The binder covers a mostly helical surface of a HigA family addiction module antitoxin from Alphaproteobacteria. This surface takes in the protein's N-terminus, a hydrophobic patch and several charged side chains. The binder is an antibody Fv, and numbering runs sequentially along each chain shown.

Target sequence: MNLPKTEIARRLGISRQTLYDLIEERQPVTPAMALRLGRLFGNAPEFWANLQRDLDLRTLEVRMASELAAIESIAA

Starting binder: VH: EVQLVESGPSLVKPSQTLSLTCSVTGDSAPIHYLNWIRKFPGNKLEFMGYINQLGNTDYKPSLKSRISITRDTSKNQYFLQLNSVTAEDTATYYCARSDIPSLALLGAFLYWGQGTSVTVSS VL: DIQMTQTTSSLSASLGDGITISCRASQDIYKFLNWYQQKPDGTVKLLIYYASRLFSGVPSRFSGSGSGTDYSLTISNLEQEDIATYFCQQSDGEYLTFGGGTKLEIK

A model of the two together, with the target as the first chain:
């Protein structure tokens, strides 16, 4: 079944606006939300939590580019 | 990379059952839907139905009485049966996979086969 | 059912030009609008999802925009490989539906 977005929000126990904020990345997927998403879709909550972790790392990698470049690698 | 290939007969007689196979290779996603979509002459696309990673199916209501989607998980193959076909079922048939790597991709068809043309004619 | 309308069935344009393809929904679809490219050999690829997000591997000369009922796909710096039919598709409703397609020809 293709669930309408209103039904997805209802089953997650959140507003439609909260669902859009998650999709727009204006609101992070918290561990609590990852648990709710795992229950809804029938997969491991870690899947959703790891998506958020990967987003955070890529965001910070860009923001911190100069800071990271200043760290001398011991692998070099 | 996910690859999908449709196979089956190119000609089916009216009132018979159309049977198609979708063979899938490549990476598996934890949540995925295998969809069947057809394109009629004149470029009209129609979503027909899906089977998900748990084996659950859902079908377009207008087809529900005639359609069956099944799978063989050991061979990573998916099957479409459409009963009692008429000339109106003449179309190019595609299998397409919907993965859910993010909420923004819900309901999108991420990977498509190249399609197989089926003509229903006596 | 949410009906998707692409009023232009065919476009002709020159290499290097930009073009815009329009898609209208019969009701608000809250940016759940996807764009697909079908090349003459039958190959279908997802280009844009969630109205404006570029799918992995798609050239940046493709872009999408819109909200509510009105959506657009823009292709800049047209190349020969862009000869294709372009379909919009909504994923907000209970049943997924497609626009009628817009065929792009280069000349």
């Amino acid at each position: 079944m293709n669930l309408p977005k209103t039904e997805i929000a209802r089953r997650l126990g959140i507003s439609r606006q909260t669902l859009y904020d998650l999709i727009e990345e204006r609101q992070p997927v918290t561990p609590a939300m990852a648990l709710r998403l795992g229950r809804l879709f029938g997969n491991a909550p870690e899947f959703w939590a790891n998506l958020q972790r990967d987003l955070d790392l890529r965001t910070l990698e860009v923001r911190m580019a100069s800071e990271l470049a200043a760290i001398e690698s011991i692998a070099a | 990379e996910v690859q999908l290939v449709e196979s089956g007969p190119s000609l089916v007689k009216p009132s018979q059952t159309l049977s198609l196979t979708c063979s899938v290779t490549g990476d598996s996603a934890p949540i995925h839907y295998l969809n069947w979509i057809r394109k009629f002459p004149g470029n009209k696309l129609e979503f027909m139905g899906y089977i998900n990673q748990l084996g659950n199916t859902d079908y377009k209501p207008s087809l529900k009485s005639r359609i069956s989607i099944t799978r063989d998980t050991s061979k990573n193959q998916y099957f479409l049966q459409l009963n009692s076909v008429t000339a109106e079922d003449t179309a190019t048939y595609y299998c397409a996979r919907s993965d859910i790597p993010s909420l923004a991709l819900l309901g999108a068809f991420l990977y498509w086969g190249q399609g197989t043309s089926v003509t229903v004619s006596s | 059912d949410i009906q998707m309308t692409q009023t232009t069935s065919s476009l002709s344009a020159s290499l290097g030009d930009g073009i815009t393809i329009s898609c209208r929904a019969s009701q608000d679809i809250y940016k759940f609008l996807n764009w697909y490219q079908q090349k003459p050999d039958g190959t279908v690829k997802l280009l844009i999802y969630y109205a404006s997000r570029l799918f992995s591997g798609v050239p940046s000369r493709f872009s999408g925009s819109g909200s509510g009922t009105d959506y657009s796909l823009t292709i800049s710096n047209l190349e020969q490989e862009d000869i294709a039919t372009y379909f919009c598709q909504q994923s907000d409703g209970e049943y997924l539906t497609f626009g009628g397609g817009t065929k792009l020809e280069i000349k």

Every structure and binding outcome here is a computed prediction, and none is measured in an assay.

At the start, the heavy-chain loops cover the target's M1 and a hydrophobic patch that includes I23, F41 and W48. The light-chain loops meet the target's N2, K5, Y20, I23 and E24. Each step modifies the best design so far and is compared with it.

Q: Would you estimate that heavy-chain P101Y and L103V together strengthen, weaken or preserve binding?

A: They preserve it, by this estimate. Heavy-chain Y101 packs against the target's F47, which the proline only grazed. The shorter heavy-chain V103 keeps the target's I23 and F41 but loses L37 and W48. Gains and losses may cancel, and the starting design stays.

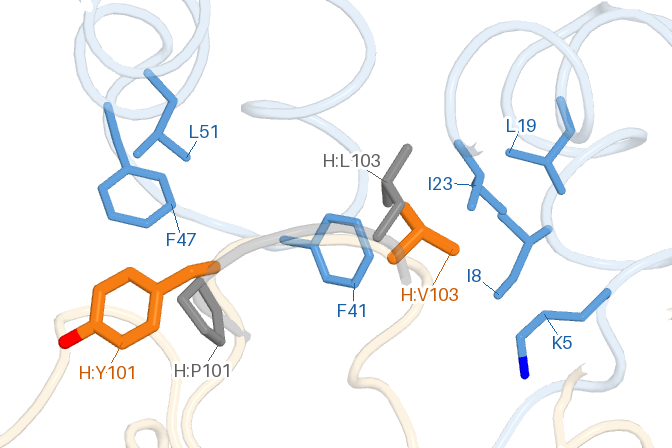
Heavy-chain L103V and P101Y near the target's I23, F41 and F47, with old side chains gray, new ones orange and target residues blue. Each close-up shows one of several predicted models, with close polar atoms joined by dashes; the text counts only contacts that most of the models share.

Q: Suppose heavy-chain A104K were present. Would this become a poorer binder?

A: No, it is predicted to be a better one. The alanine hardly reaches the target's I23, whereas the lysine hydrogen-bonds to that residue's backbone and forms a salt bridge with the target's E25. A long, positive side chain seems to suit this acidic edge. Elsewhere, light-chain D92 gains a hydrogen bond to the target's Y20, though some hydrophobic packing is lost. The replacement is carried forward.

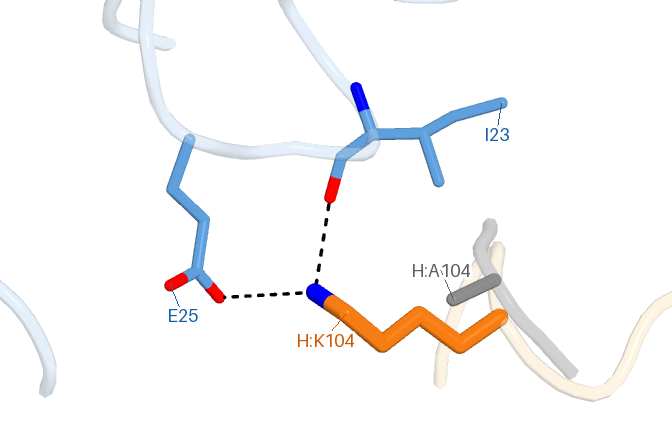
Heavy-chain A104K beside the target's I23 and E25.

Q: How do heavy-chain Y50N and L103Y alter the interaction with the target?

A: The predicted interaction is greatly diminished. Beforehand, heavy-chain Y50 lies against the target's M1 and N2, and heavy-chain L103 against I23, F41 and W48. The variant has no reliable placement on the target, so its contacts cannot be read. Tyrosine may crowd the hydrophobic patch, but either replacement could be responsible, and both are dropped.

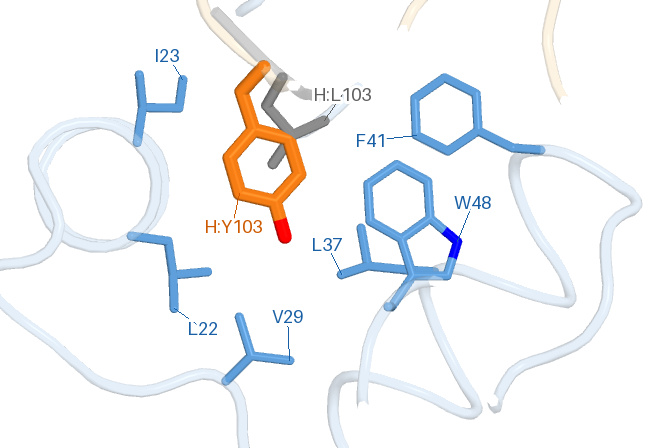
Heavy-chain L103Y among the target's I23, L37, F41 and W48.

Q: Should I prioritize heavy-chain K104R with light-chain F32M?

A: No, predicted binding falls. The arginine keeps the lysine's interactions and adds a hydrogen bond to the backbone of the target's E24. The methionine retains only the target's K5, giving up the phenylalanine's packing on Y20 and I23. Losing the ring is a plausible cause, although the pair is never separated. Neither is kept.

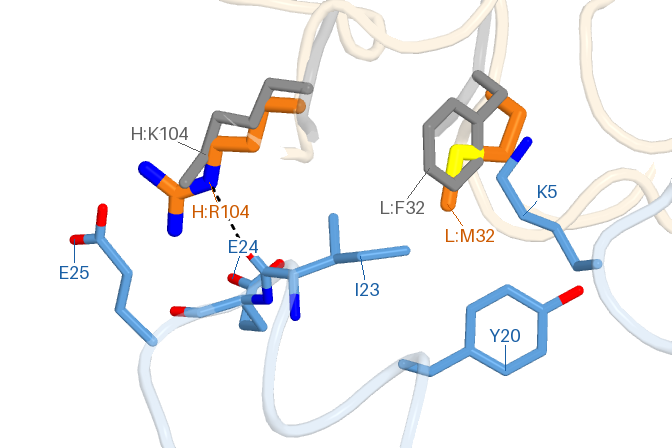
Heavy-chain K104R and light-chain F32M with the target's K5, Y20, I23, E24 and E25.

Q: What's the likely effect of heavy-chain Y33N and P101L?

A: Likely a gain in binding, according to the prediction. Heavy-chain N33 rests against the target's M1, where the tyrosine had no steady contact. Heavy-chain L101, like the proline, only brushes the target's F47 and L51, but nearby heavy-chain I100 regains its packing on F41. A better fit at the target's N-terminus or a changed loop shape could be at work, so both replacements go forward with the credit unassigned.

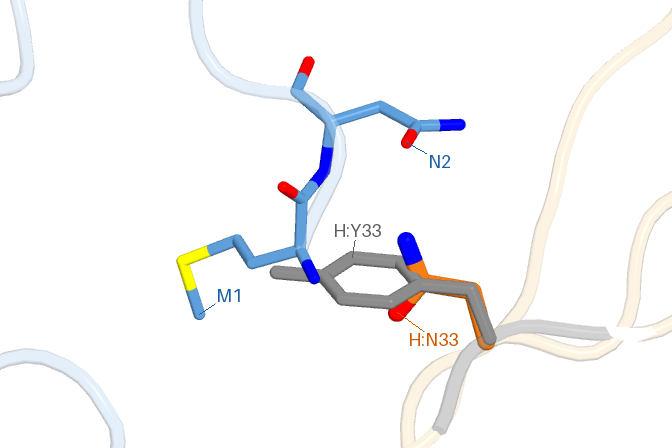
Heavy-chain Y33N near the target's M1 and N2.

Q: How does light-chain D92V affect the thermodynamic favourability of binding?

A: The computed favourability drops steeply. The aspartate hydrogen-bonds to the target's Y20, which a valine side chain cannot do, and the variant cannot be placed with confidence. This lone replacement suggests that the site needs a polar, perhaps acidic, partner. The aspartate stays.

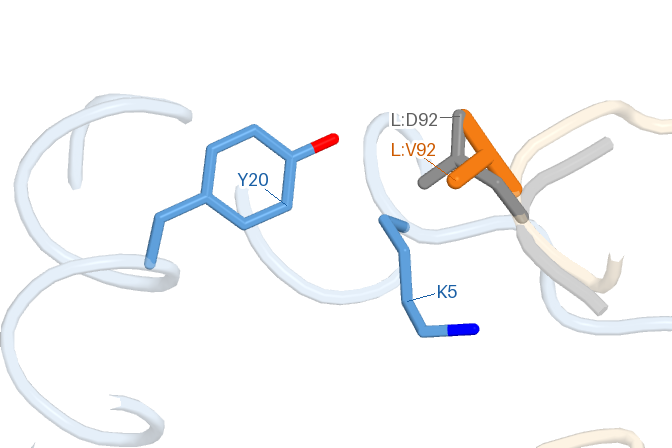
Light-chain D92V beside the target's K5 and Y20.

Q: What is your best estimate for heavy-chain S102T: stronger, weaker or similar binding?

A: Similar, by this estimate. Serine and threonine both just skim the target's L51, so the added methyl group seems to have little to grip. The design keeps its serine.

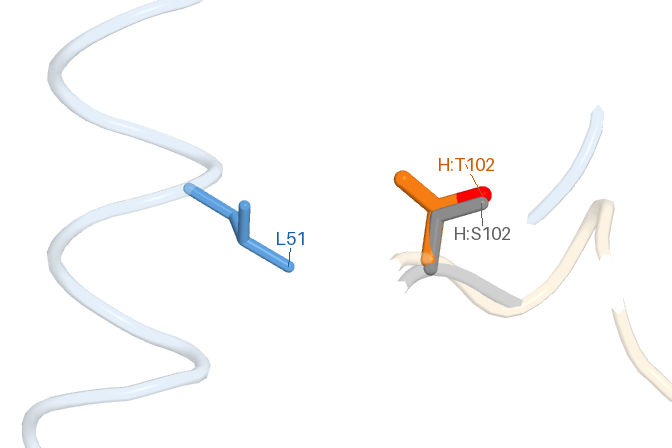
Heavy-chain S102T near the target's L51.

Q: With heavy-chain I100F and light-chain Y30I, would this be a poorer binder?

A: Yes, it is predicted to be a far poorer one. Heavy-chain I100 packs against the target's M1 and F41, while the phenylalanine merely grazes F47. Light-chain position 30 shifts from the target's Y20 to K5, and light-chain F32 and D92 also lose Y20. Disrupting either region could explain the loss, and neither replacement is kept.

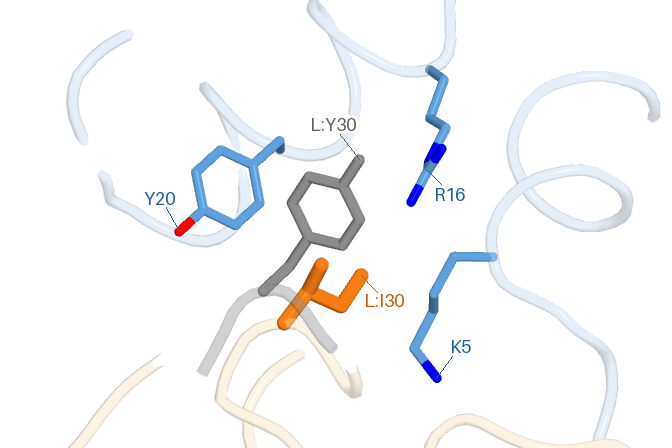
Light-chain Y30I with the target's K5, R16 and Y20.

Q: How do heavy-chain L101F and light-chain G93L change the interaction?

A: The modelled interaction is diminished. Heavy-chain position 101 still only brushes the target's F47 and L51, and light-chain position 93 has no steady contact before or after. The contacts do not explain the loss. Both replacements are set aside.

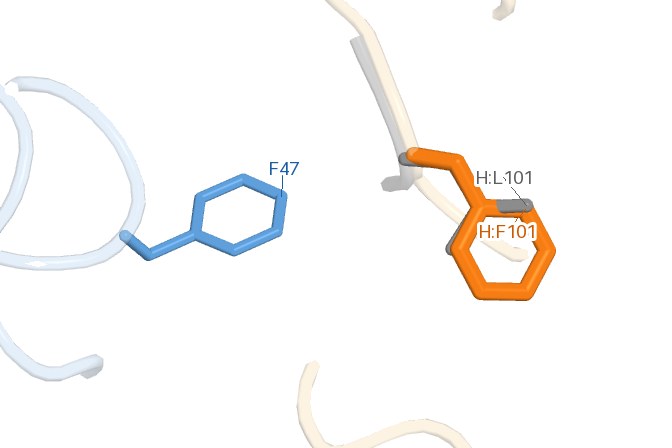
Heavy-chain L101F near the target's F47.

Q: Should I prioritize heavy-chain L54K when choosing binders to make?

A: There is no particular reason to, as predicted binding is about the same. The leucine has no steady contact, and the lysine only just reaches the target's G42, apparently finding no partner for its charge. The leucine remains.

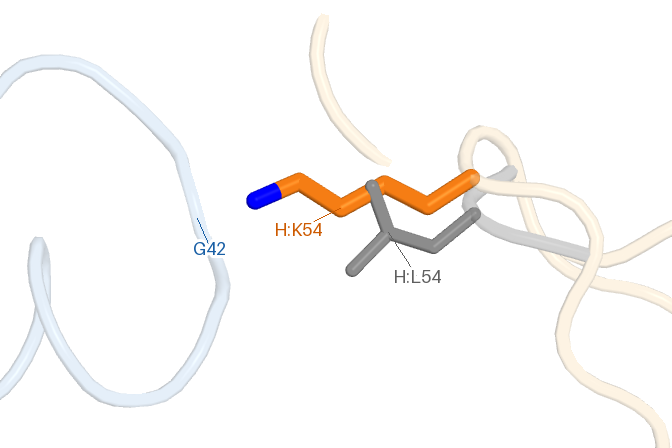
Heavy-chain L54K near the target's G42.

Q: What's the likely effect of light-chain Y50W and D92N?

A: Likely a loss in predicted binding. The tryptophan still lies against the target's I23 and E24 but lacks the tyrosine's hydrogen bond to E24. The asparagine, though polar, loses the aspartate's hydrogen bond to the target's Y20. Either missing bond may matter, and the pair is dropped.

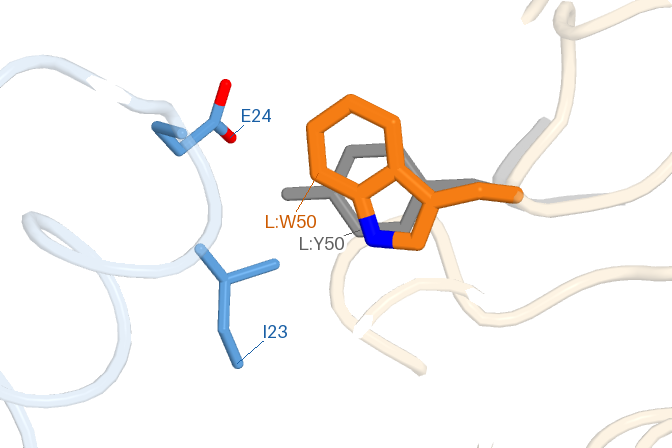
Light-chain Y50W against the target's I23 and E24.

Q: How is the favourability of binding affected by heavy-chain Y50S and light-chain F32H?

A: The computed favourability rises greatly. Heavy-chain S50 hydrogen-bonds to the target's N2, where the tyrosine only packed, and heavy-chain N33 gains a bond to the target's M1 backbone. Light-chain H32 loses the target's Y20 but keeps a ring against K5 and I23, while light-chain D92 adds a backbone hydrogen bond with K5. The smaller side chains may let the target's N-terminal stretch settle closer. Both are carried forward, with their separate shares unknown.

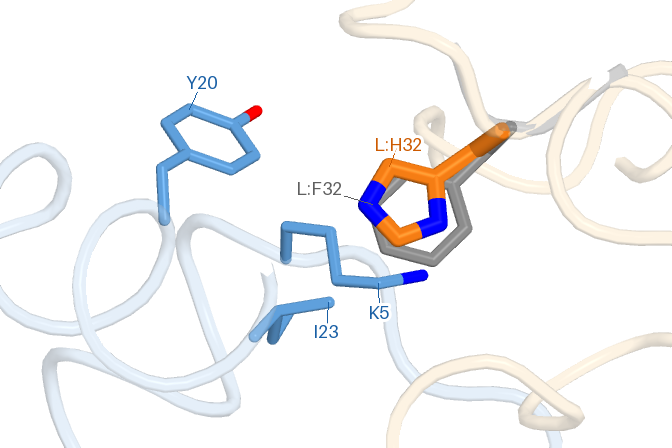
Light-chain F32H with the target's K5, Y20 and I23.

Q: By your estimate, do heavy-chain S50L and S102G strengthen, weaken or preserve binding?

A: They are expected to weaken it. Heavy-chain L50 packs against the target's M1 and N2 but loses the serine's hydrogen bond to N2, and heavy-chain N35 loses its bond to N2 as well. Heavy-chain position 102 has only glancing contact with the target's W48 either way. The lost bonds are the more evident suspect, and neither replacement is kept.

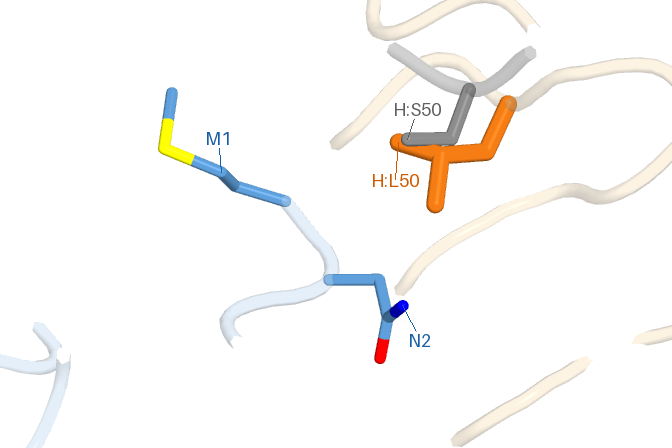
Heavy-chain S50L beside the target's M1 and N2.

Q: Suppose heavy-chain K104E were present. Would binding be poorer?

A: Yes, far poorer in the prediction. The salt bridge to the target's E25 and the hydrogen bond to its I23 backbone give way to two negative charges close together. Repulsion is a likely cause, consistent with the earlier gain from lysine, which stays.

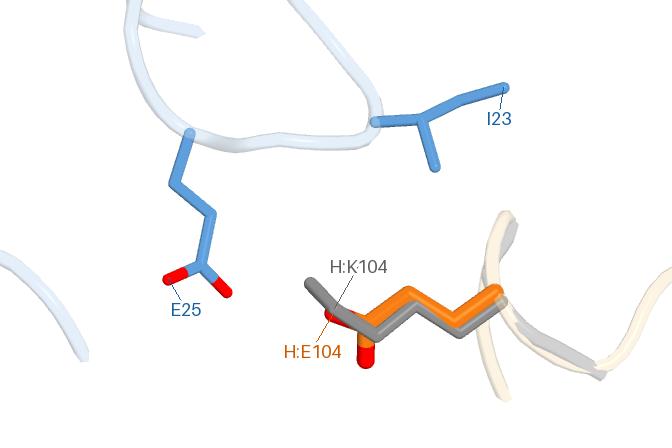
Heavy-chain K104E beside the target's I23 and E25.

Q: How does heavy-chain S50L on its own alter the interaction?

A: The predicted interaction is diminished. Leucine again packs against the target's M1 and N2, while the hydrogen bonds from heavy-chain positions 50 and 35 to N2 disappear. This replacement could therefore account for the earlier loss without heavy-chain S102G. Hydrophobic bulk seems a poor substitute for those bonds, and the serine is retained.

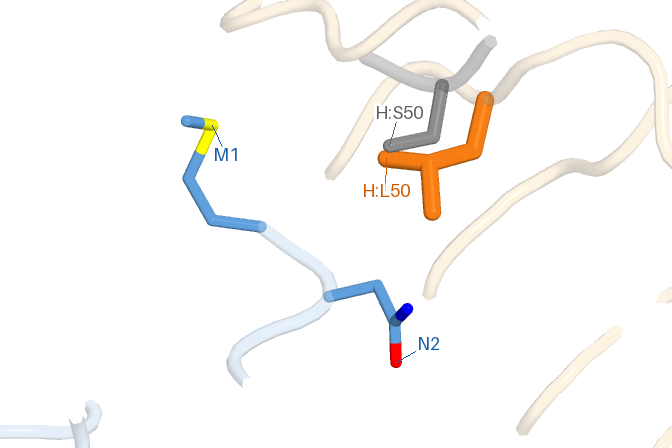
Heavy-chain S50L with the target's M1 and N2.

The best design overall carries heavy-chain Y33N, Y50S, P101L and A104K with light-chain F32H. It has a confidently modelled interface and is predicted to bind far better than the starting design.

Final binder: VH: EVQLVESGPSLVKPSQTLSLTCSVTGDSAPIHNLNWIRKFPGNKLEFMGSINQLGNTDYKPSLKSRISITRDTSKNQYFLQLNSVTAEDTATYYCARSDILSLKLLGAFLYWGQGTSVTVSS VL: DIQMTQTTSSLSASLGDGITISCRASQDIYKHLNWYQQKPDGTVKLLIYYASRLFSGVPSRFSGSGSGTDYSLTISNLEQEDIATYFCQQSDGEYLTFGGGTKLEIK

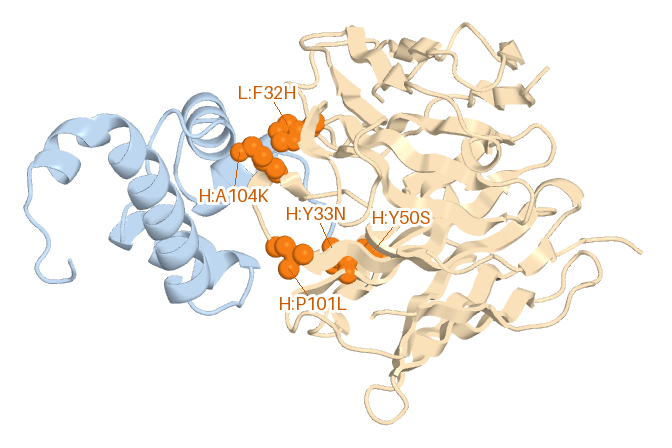
The whole final complex, with the target pale blue, the binder pale orange and side chains that differ from the start as orange spheres.

At the target's M1 and N2, the predictions favor small hydrogen-bonding partners: heavy-chain N33, N35 and S50. Leucine at heavy-chain position 50 fares worse, and asparagine there is seen only in an unfavourable pair. Across the target's I23, F41 and W48, they favor retaining aliphatic heavy-chain I100 and L103, although the evidence against aromatics there comes from paired replacements. Small changes at heavy-chain positions 54 and 102 matter little.

Around the target's K5, R16 and Y20, the predictions favor light-chain D92, which contacts all three in the final design, flanked by the rings of light-chain Y30 and H32. The target's E24 pairs with light-chain K31 and the hydroxyl of light-chain Y50, and its E25 suits lysine at heavy-chain position 104. The clearest things to avoid are a hydrophobic replacement for light-chain D92 and a negative charge facing the target's E25.